A tyrosine on a helix, with a tryptophan and further aromatic residues in nearby loops, marked the site studied on the target, a CdiI immunity protein domain-containing protein from Streptomyces. The binder was a nanobody, and both chains were numbered sequentially rather than by an antibody scheme. All structures were computed, and the binding changes reflect a model's assessment of each interface, not measurement.

Target sequence: MHFGVVVAILYCVQFSRELGESEVERIARMMLEQPFYDLTTEEEYASITAALAEDSWDRDLSWQPHDESSVRDFLRRLLERLDELRPWREPPFRALGLDR

Starting nanobody: EVQLQASGGGLVQAGGSLRLSCAASGRTDSGFLGAWFRQAPGKEREFVTAIILFMGQPSYTDSVKGRFTISRDNAKNTVYLEMNSLKPEDTAVYYCATSTTPNPEGISRPELYNYWGQGTQVTVSS

The two are predicted to dock like this:
Amino acid sequence: MHFGVVVAILYCVQFSRELGESEVERIARMMLEQPFYDLTTEEEYASITAALAEDSWDRDLSWQPHDESSVRDFLRRLLERLDELRPWREPPFRALGLDR
Amino acid sequence: EVQLQASGGGLVQAGGSLRLSCAASGRTDSGFLGAWFRQAPGKEREFVTAIILFMGQPSYTDSVKGRFTISRDNAKNTVYLEMNSLKPEDTAVYYCATSTTPNPEGISRPELYNYWGQGTQVTVSS
């Protein structure tokens, strides 16, 4: 369970007035370019999925303005956008077995 | 439910170097900040440095800037403090701490950190 991925996402959107499509695109691109916690994009995707599977979040999120309902909706749209951007790049060494 | 173990302290001469480690165990998968505080005898605990664990962003108190470097290794759940050009006024017990909740106004406020290590003594002789 990697709820820290959700915390990192919320940190990056805490000053956004609304969690709209421009924020979905920005966060999706950021996660593909520089994954949080040195995780792979697949691990970040799995972490968001696991967080959405919890019926309620027993964590203090009062440090940021977005309510849980809005955050959950944003995370679902983020997963959809990440799916649209597949296939995600893998490190060249693992994908090809060659140094590039 | 996070346990922190600070280590690496000791006695060094002024101008010397030490490297502190803070190893986390237990439920470590939602950490936000790793930090070092220090406390000299008769003084209040003071902020030294912190790092945002998910992106590696450091912050330093002015008196250590340029001499101390914080880093993290998320695979080992460990935060490090490299201390160079040590001065007698750096003498203190060094405590590591973590937060699982961001506080954008309070990285230097010790009451906002959830978990604390026992501390490691650093003594800098002149």

Initially, the binder's Phe32 (CDR1), Phe54 (CDR2) and Pro102 (CDR3) lay against the target's Tyr11. Each design was compared with the baseline, the best sequence so far.

## Design 1: G56K and T101Y

When G56K and T101Y were made, predicted binding was far poorer. The binder's Gly56 (CDR2) had made no stable contact, while Thr101 (CDR3) had rested on the target's Trp63. The variant could not be placed reliably, leaving the cause unclear.

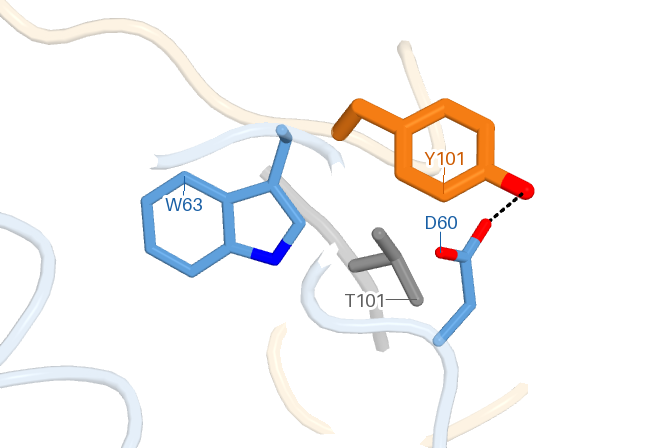
T101Y is shown with the old side chain gray, the new one orange and the target's Asp60 and Trp63 blue. Each close-up shows one of several predicted models, with close polar atoms joined by dashes; the discussion ignores those that don't recur across predictions.

## Design 2: F54L and P102Q

Once F54L and P102Q were introduced, the nanobody became a much weaker binder in the model. Its Phe54 had nestled among the target's Ala8, Tyr11, Phe36 and Tyr37, with a backbone hydrogen bond to Tyr37, while Pro102 had touched Tyr11 and Trp63. No dependable pose emerged, perhaps because both rings were lost.

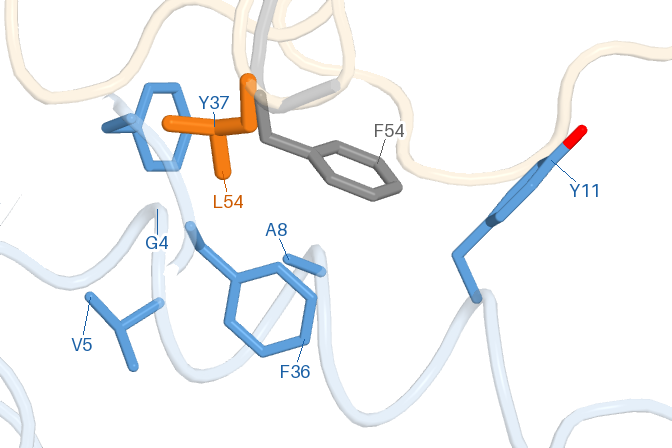
F54L is overlaid on the earlier pose near target residues Ala8, Tyr11, Phe36 and Tyr37.

## Design 3: F32H and F54N

Relative to the baseline, F32H with F54N sharply lowered predicted affinity. Both mutations put polar groups where phenylalanines had met the target's Tyr11. The binding mode became uncertain, plausibly because burying polar atoms without partners is costly.

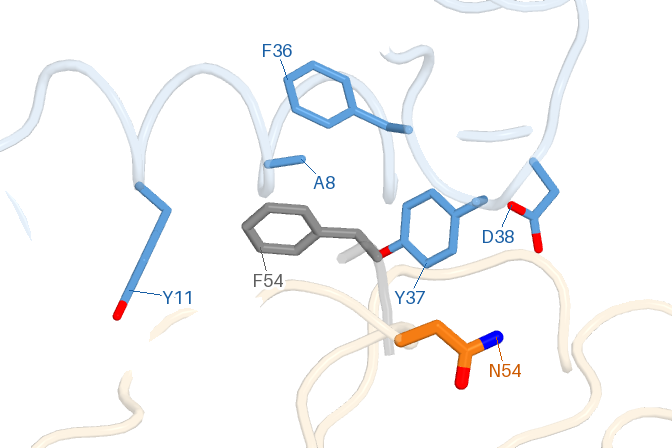
F54N is overlaid on the earlier pose near target residues Ala8, Tyr11, Phe36 and Tyr37.

## Design 4: L53P and P102L

The L53P and P102L variant was predicted to bind far worse, and its orientation was unresolved. The binder's Leu53 had only grazed the target's Tyr37, but proline there might have distorted CDR2, while leucine at 102 might have loosened CDR3.

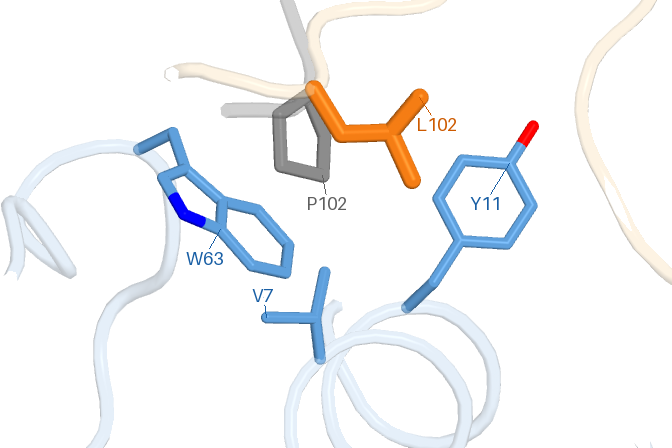
P102L is overlaid on the earlier pose near target residues Val7, Tyr11 and Trp63.

## Design 5: L33Y and G56K

L33Y with G56K merited attention because it improved predicted binding, and both were carried forward. Neither position had made stable contact before. Now Tyr33 (CDR1) packed against and hydrogen-bonded to the target's Tyr11, while Lys56 brushed its Asp38.

The binder's Phe32 also reached the target's Val7 and Trp63, although Thr101 stopped packing and Asp29 and Gly31 lost backbone hydrogen bonds. Fuller coverage of Tyr11 may have helped, but this design did not separate the mutations.

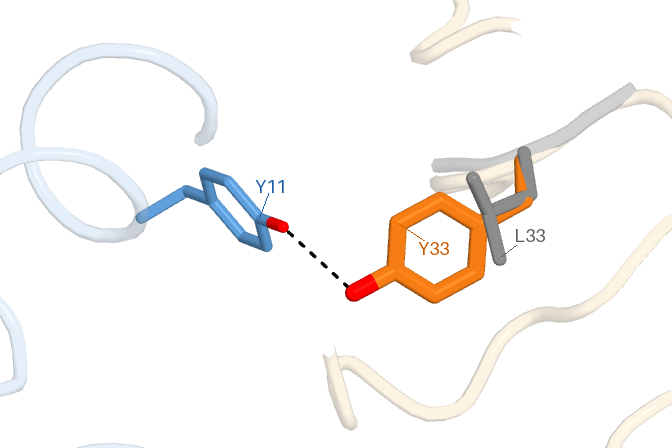
L33Y is shown beside the target's Tyr11, with the old binder overlaid on the new pose.

## Design 6: F32N

When F32N was made, expected binding was far poorer and no convincing complex formed. The binder's Phe32 had covered the target's Val7, Tyr11 and Trp63, a largely nonpolar patch that a small amide probably could not fill.

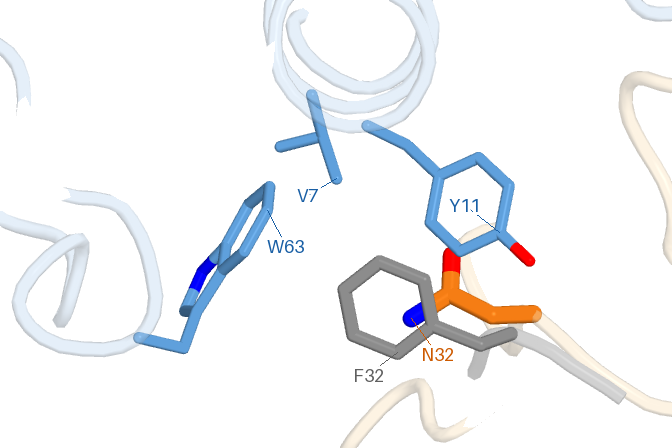
F32N is overlaid on the earlier pose near target residues Val7, Tyr11 and Trp63.

## Design 7: F54E and K56R

Once F54E and K56R were introduced, modelled binding became much weaker, with no reliable placement. Arginine preserved the positive charge near the target's Asp38, so the likelier problem was a carboxylate in the aromatic pocket that had held Phe54.

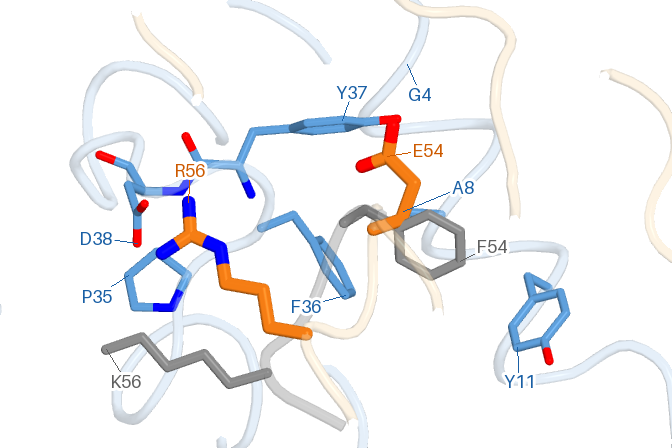
F54E and K56R are overlaid on the earlier pose near target residues Tyr11, Phe36, Tyr37 and Asp38.

## Design 8: I52R and F54W

Against the baseline, I52R with F54W greatly reduced predicted affinity. The binder's Ile52 (CDR2) had packed on the target's Tyr11, as had Phe54. Added charge and bulk may have crowded this region, though the pose was too uncertain to tell.

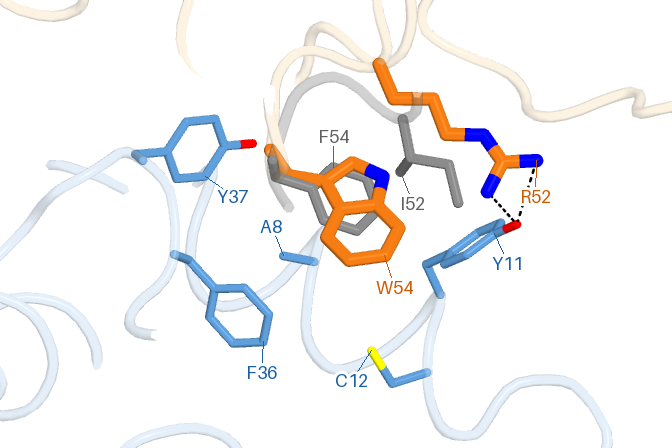
I52R and F54W are shown with target residues Ala8, Tyr11, Cys12, Phe36 and Tyr37.

## Design 9: D29N and P102G

The D29N and P102G variant bound far worse in the prediction and lacked a trustworthy pose. The binder's Asp29 (CDR1) had scarcely met the target's Gly4. Glycine at 102 removed the ring lying against the target's Tyr11 and Trp63, arguably the larger disturbance.

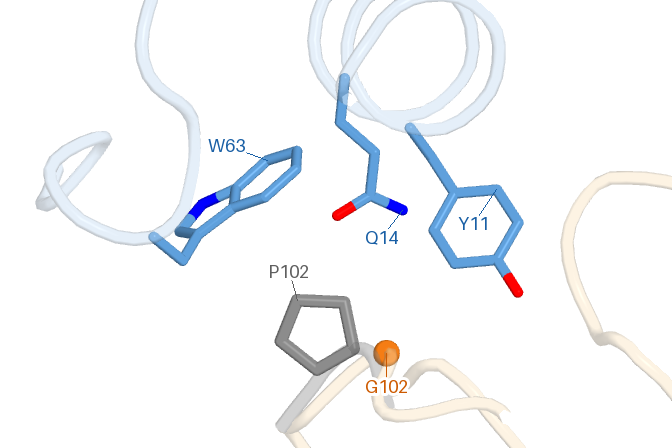
P102G is overlaid on the earlier pose near target residues Tyr11, Gln14 and Trp63.

## Design 10: F54W

F54W alone merited attention because it impaired predicted binding. Tryptophan kept phenylalanine's pocket contacts and backbone bond. The binder's Asp29 regained its backbone bond to the target's Gly4, but Tyr33 lost its hydrogen bond to Tyr11. The larger ring may have fitted less well, and the milder loss suggested that I52R had contributed in design 8.

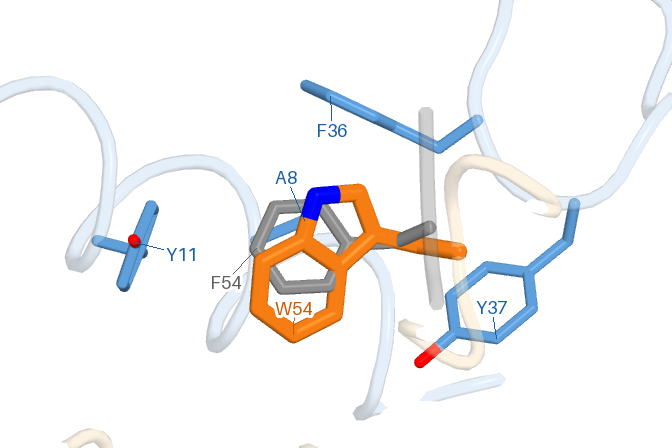
F54W is shown with target residues Ala8, Tyr11, Phe36 and Tyr37.

## Design 11: F32I

When F32I was made, predicted binding was far better, and this design became the baseline. Isoleucine still packed on the target's Tyr11 and Trp63 but no longer on Val7, and the binder's Tyr33 lost its hydrogen bond. These contacts did not explain the gain, though a compact, branched hydrophobe may have seated better.

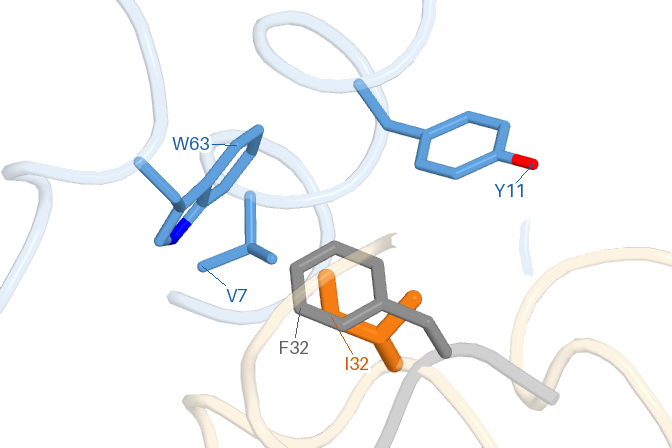
F32I is shown with target residues Val7, Tyr11 and Trp63.

## Design 12: T101Y

Once T101Y was introduced, the nanobody was predicted to bind neither more tightly nor more weakly, and the mutation was not kept. Threonine had only skimmed the target's Trp63, whereas tyrosine packed against it and hydrogen-bonded to its Asp60. Extra contacts thus brought no evident benefit.

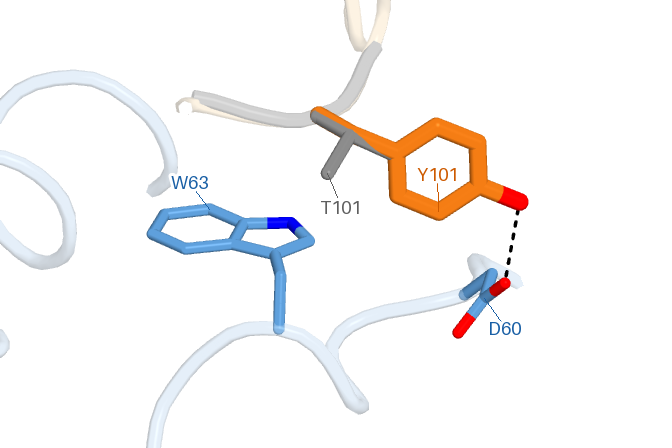
T101Y is shown with target residues Asp60 and Trp63.

## Design 13: K56G

Compared with the baseline, K56G lowered predicted affinity. The binder's Lys56 had by now formed a salt bridge with the target's Asp99, and glycine made no lasting contact. Either that bridge or simply having a side chain could have mattered.

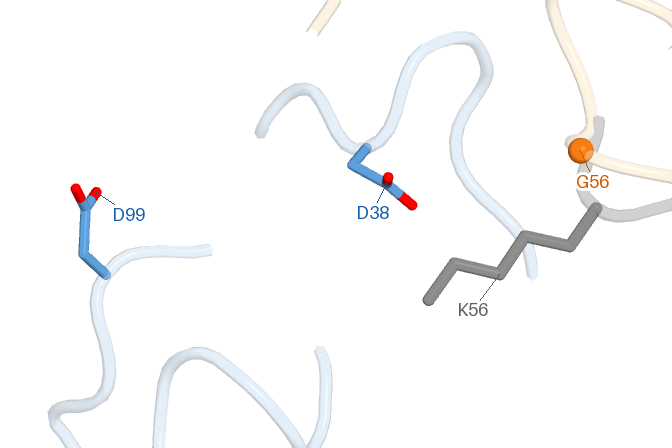
K56G is shown with target residues Asp38 and Asp99.

## Design 14: K56Y

The K56Y variant was expected to bind about equally, and lysine was retained. Tyrosine also gave up the bridge to the target's Asp99 and found no steady partner. Glycine's penalty therefore seemed to reflect something other than charge, possibly greater loop flexibility.

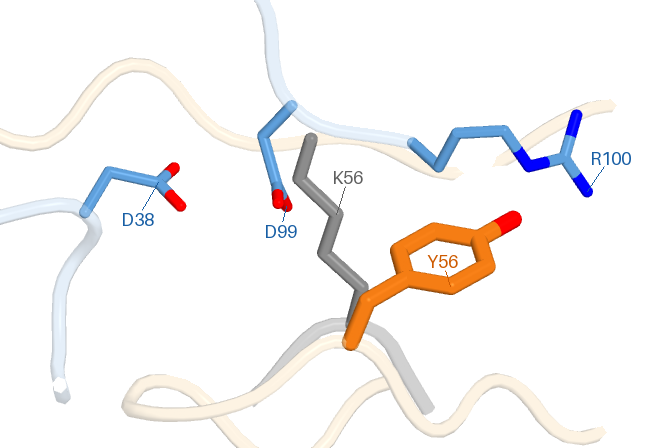
K56Y is shown with target residues Asp38, Asp99 and Arg100.

## Design 15: P58T and P104E

P58T with P104E merited attention because it improved predicted binding, and both entered the baseline. Position 58 (CDR2) made no stable target contact before or after. Glu104 (CDR3), unlike the proline it replaced, hydrogen-bonded to the target's Tyr11, and the binder's Tyr33 resumed packing there. A carboxylate suits a tyrosine hydroxyl, but an indirect contribution from Thr58 could not be excluded.

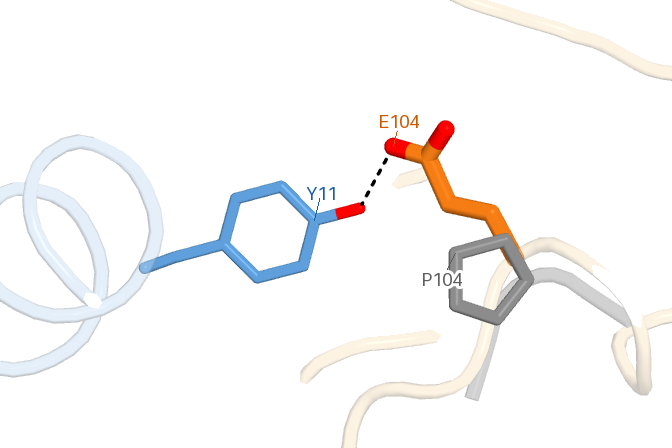
P104E is shown with the target's Tyr11.

## Design 16: D29F and P102D

When D29F and P102D were made, predicted binding was far poorer and the complex was ill defined. In the baseline, Asp29 had touched the target's Phe3 and paired with its Arg59, while Pro102 had packed on its Tyr11, Gln14 and Trp63. Losing the salt bridge or placing charge against aromatic rings could each have been responsible.

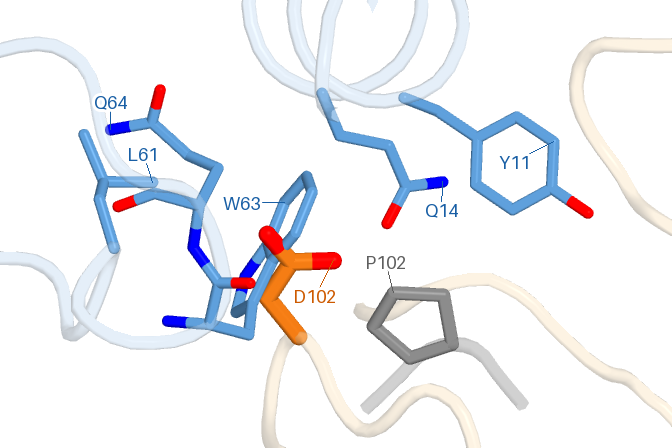
P102D is overlaid on the earlier pose near target residues Tyr11, Gln14 and Trp63.

## Design 17: I32L and Y33H

Once I32L and Y33H were introduced, the nanobody became a much weaker binder in the model. Yet Leu32 touched the target's Val7, Tyr11 and Trp63, as Ile32 had in the current baseline, and His33 still packed on Tyr11. The binder's Thr101 even regained packing on Trp63. The contacts left the loss unexplained, although precise side-chain shape may have mattered.

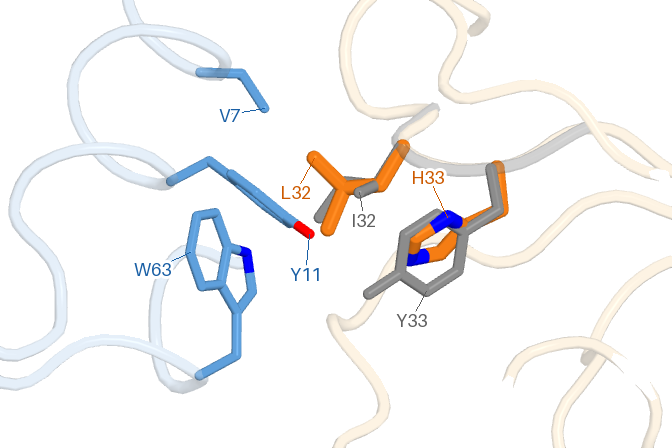
I32L and Y33H are shown with target residues Val7, Tyr11 and Trp63.

## What the predictions favored

Design 15 was best overall, carrying F32I, L33Y, G56K, P58T and P104E. Its interface was modelled confidently, and its predicted binding far exceeded that of the starting nanobody.

Final sequence: EVQLQASGGGLVQAGGSLRLSCAASGRTDSGIYGAWFRQAPGKEREFVTAIILFMKQTSYTDSVKGRFTISRDNAKNTVYLEMNSLKPEDTAVYYCATSTTPNEEGISRPELYNYWGQGTQVTVSS

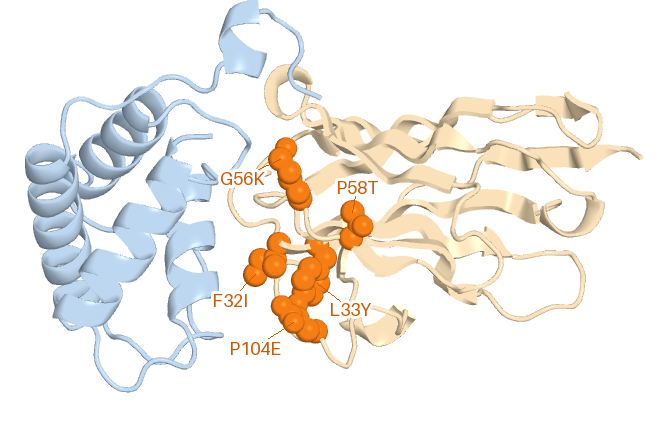
The final complex is shown with the target pale blue, the binder pale orange and the mutated side chains as orange spheres.

The predictions favored a binder that enclosed the target's Tyr11 with Ile32, Tyr33, Ile52, Phe54 and Pro102, and offered it a hydrogen bond from Glu104. Position 32 preferred a compact, branched hydrophobe facing the target's Val7 and Trp63. Position 54 preferred phenylalanine to tryptophan in the pocket beside the target's Phe36 and Tyr37. Every design replacing Pro102 fared badly, though each also carried another mutation.

Around this core, the binder's Asp29 paired with the target's Arg59, framework Asn74 hydrogen-bonded to the backbone of its Tyr37, and Lys56 and framework Arg72 paired with its Asp38. Tyrosine was tolerated at 56 and, when introduced alone, at 101. The predictions argued against glycine at 56, polar or charged residues at 32, 52 and 54, and assuming that similar side chains or additional contacts would preserve or improve the fit.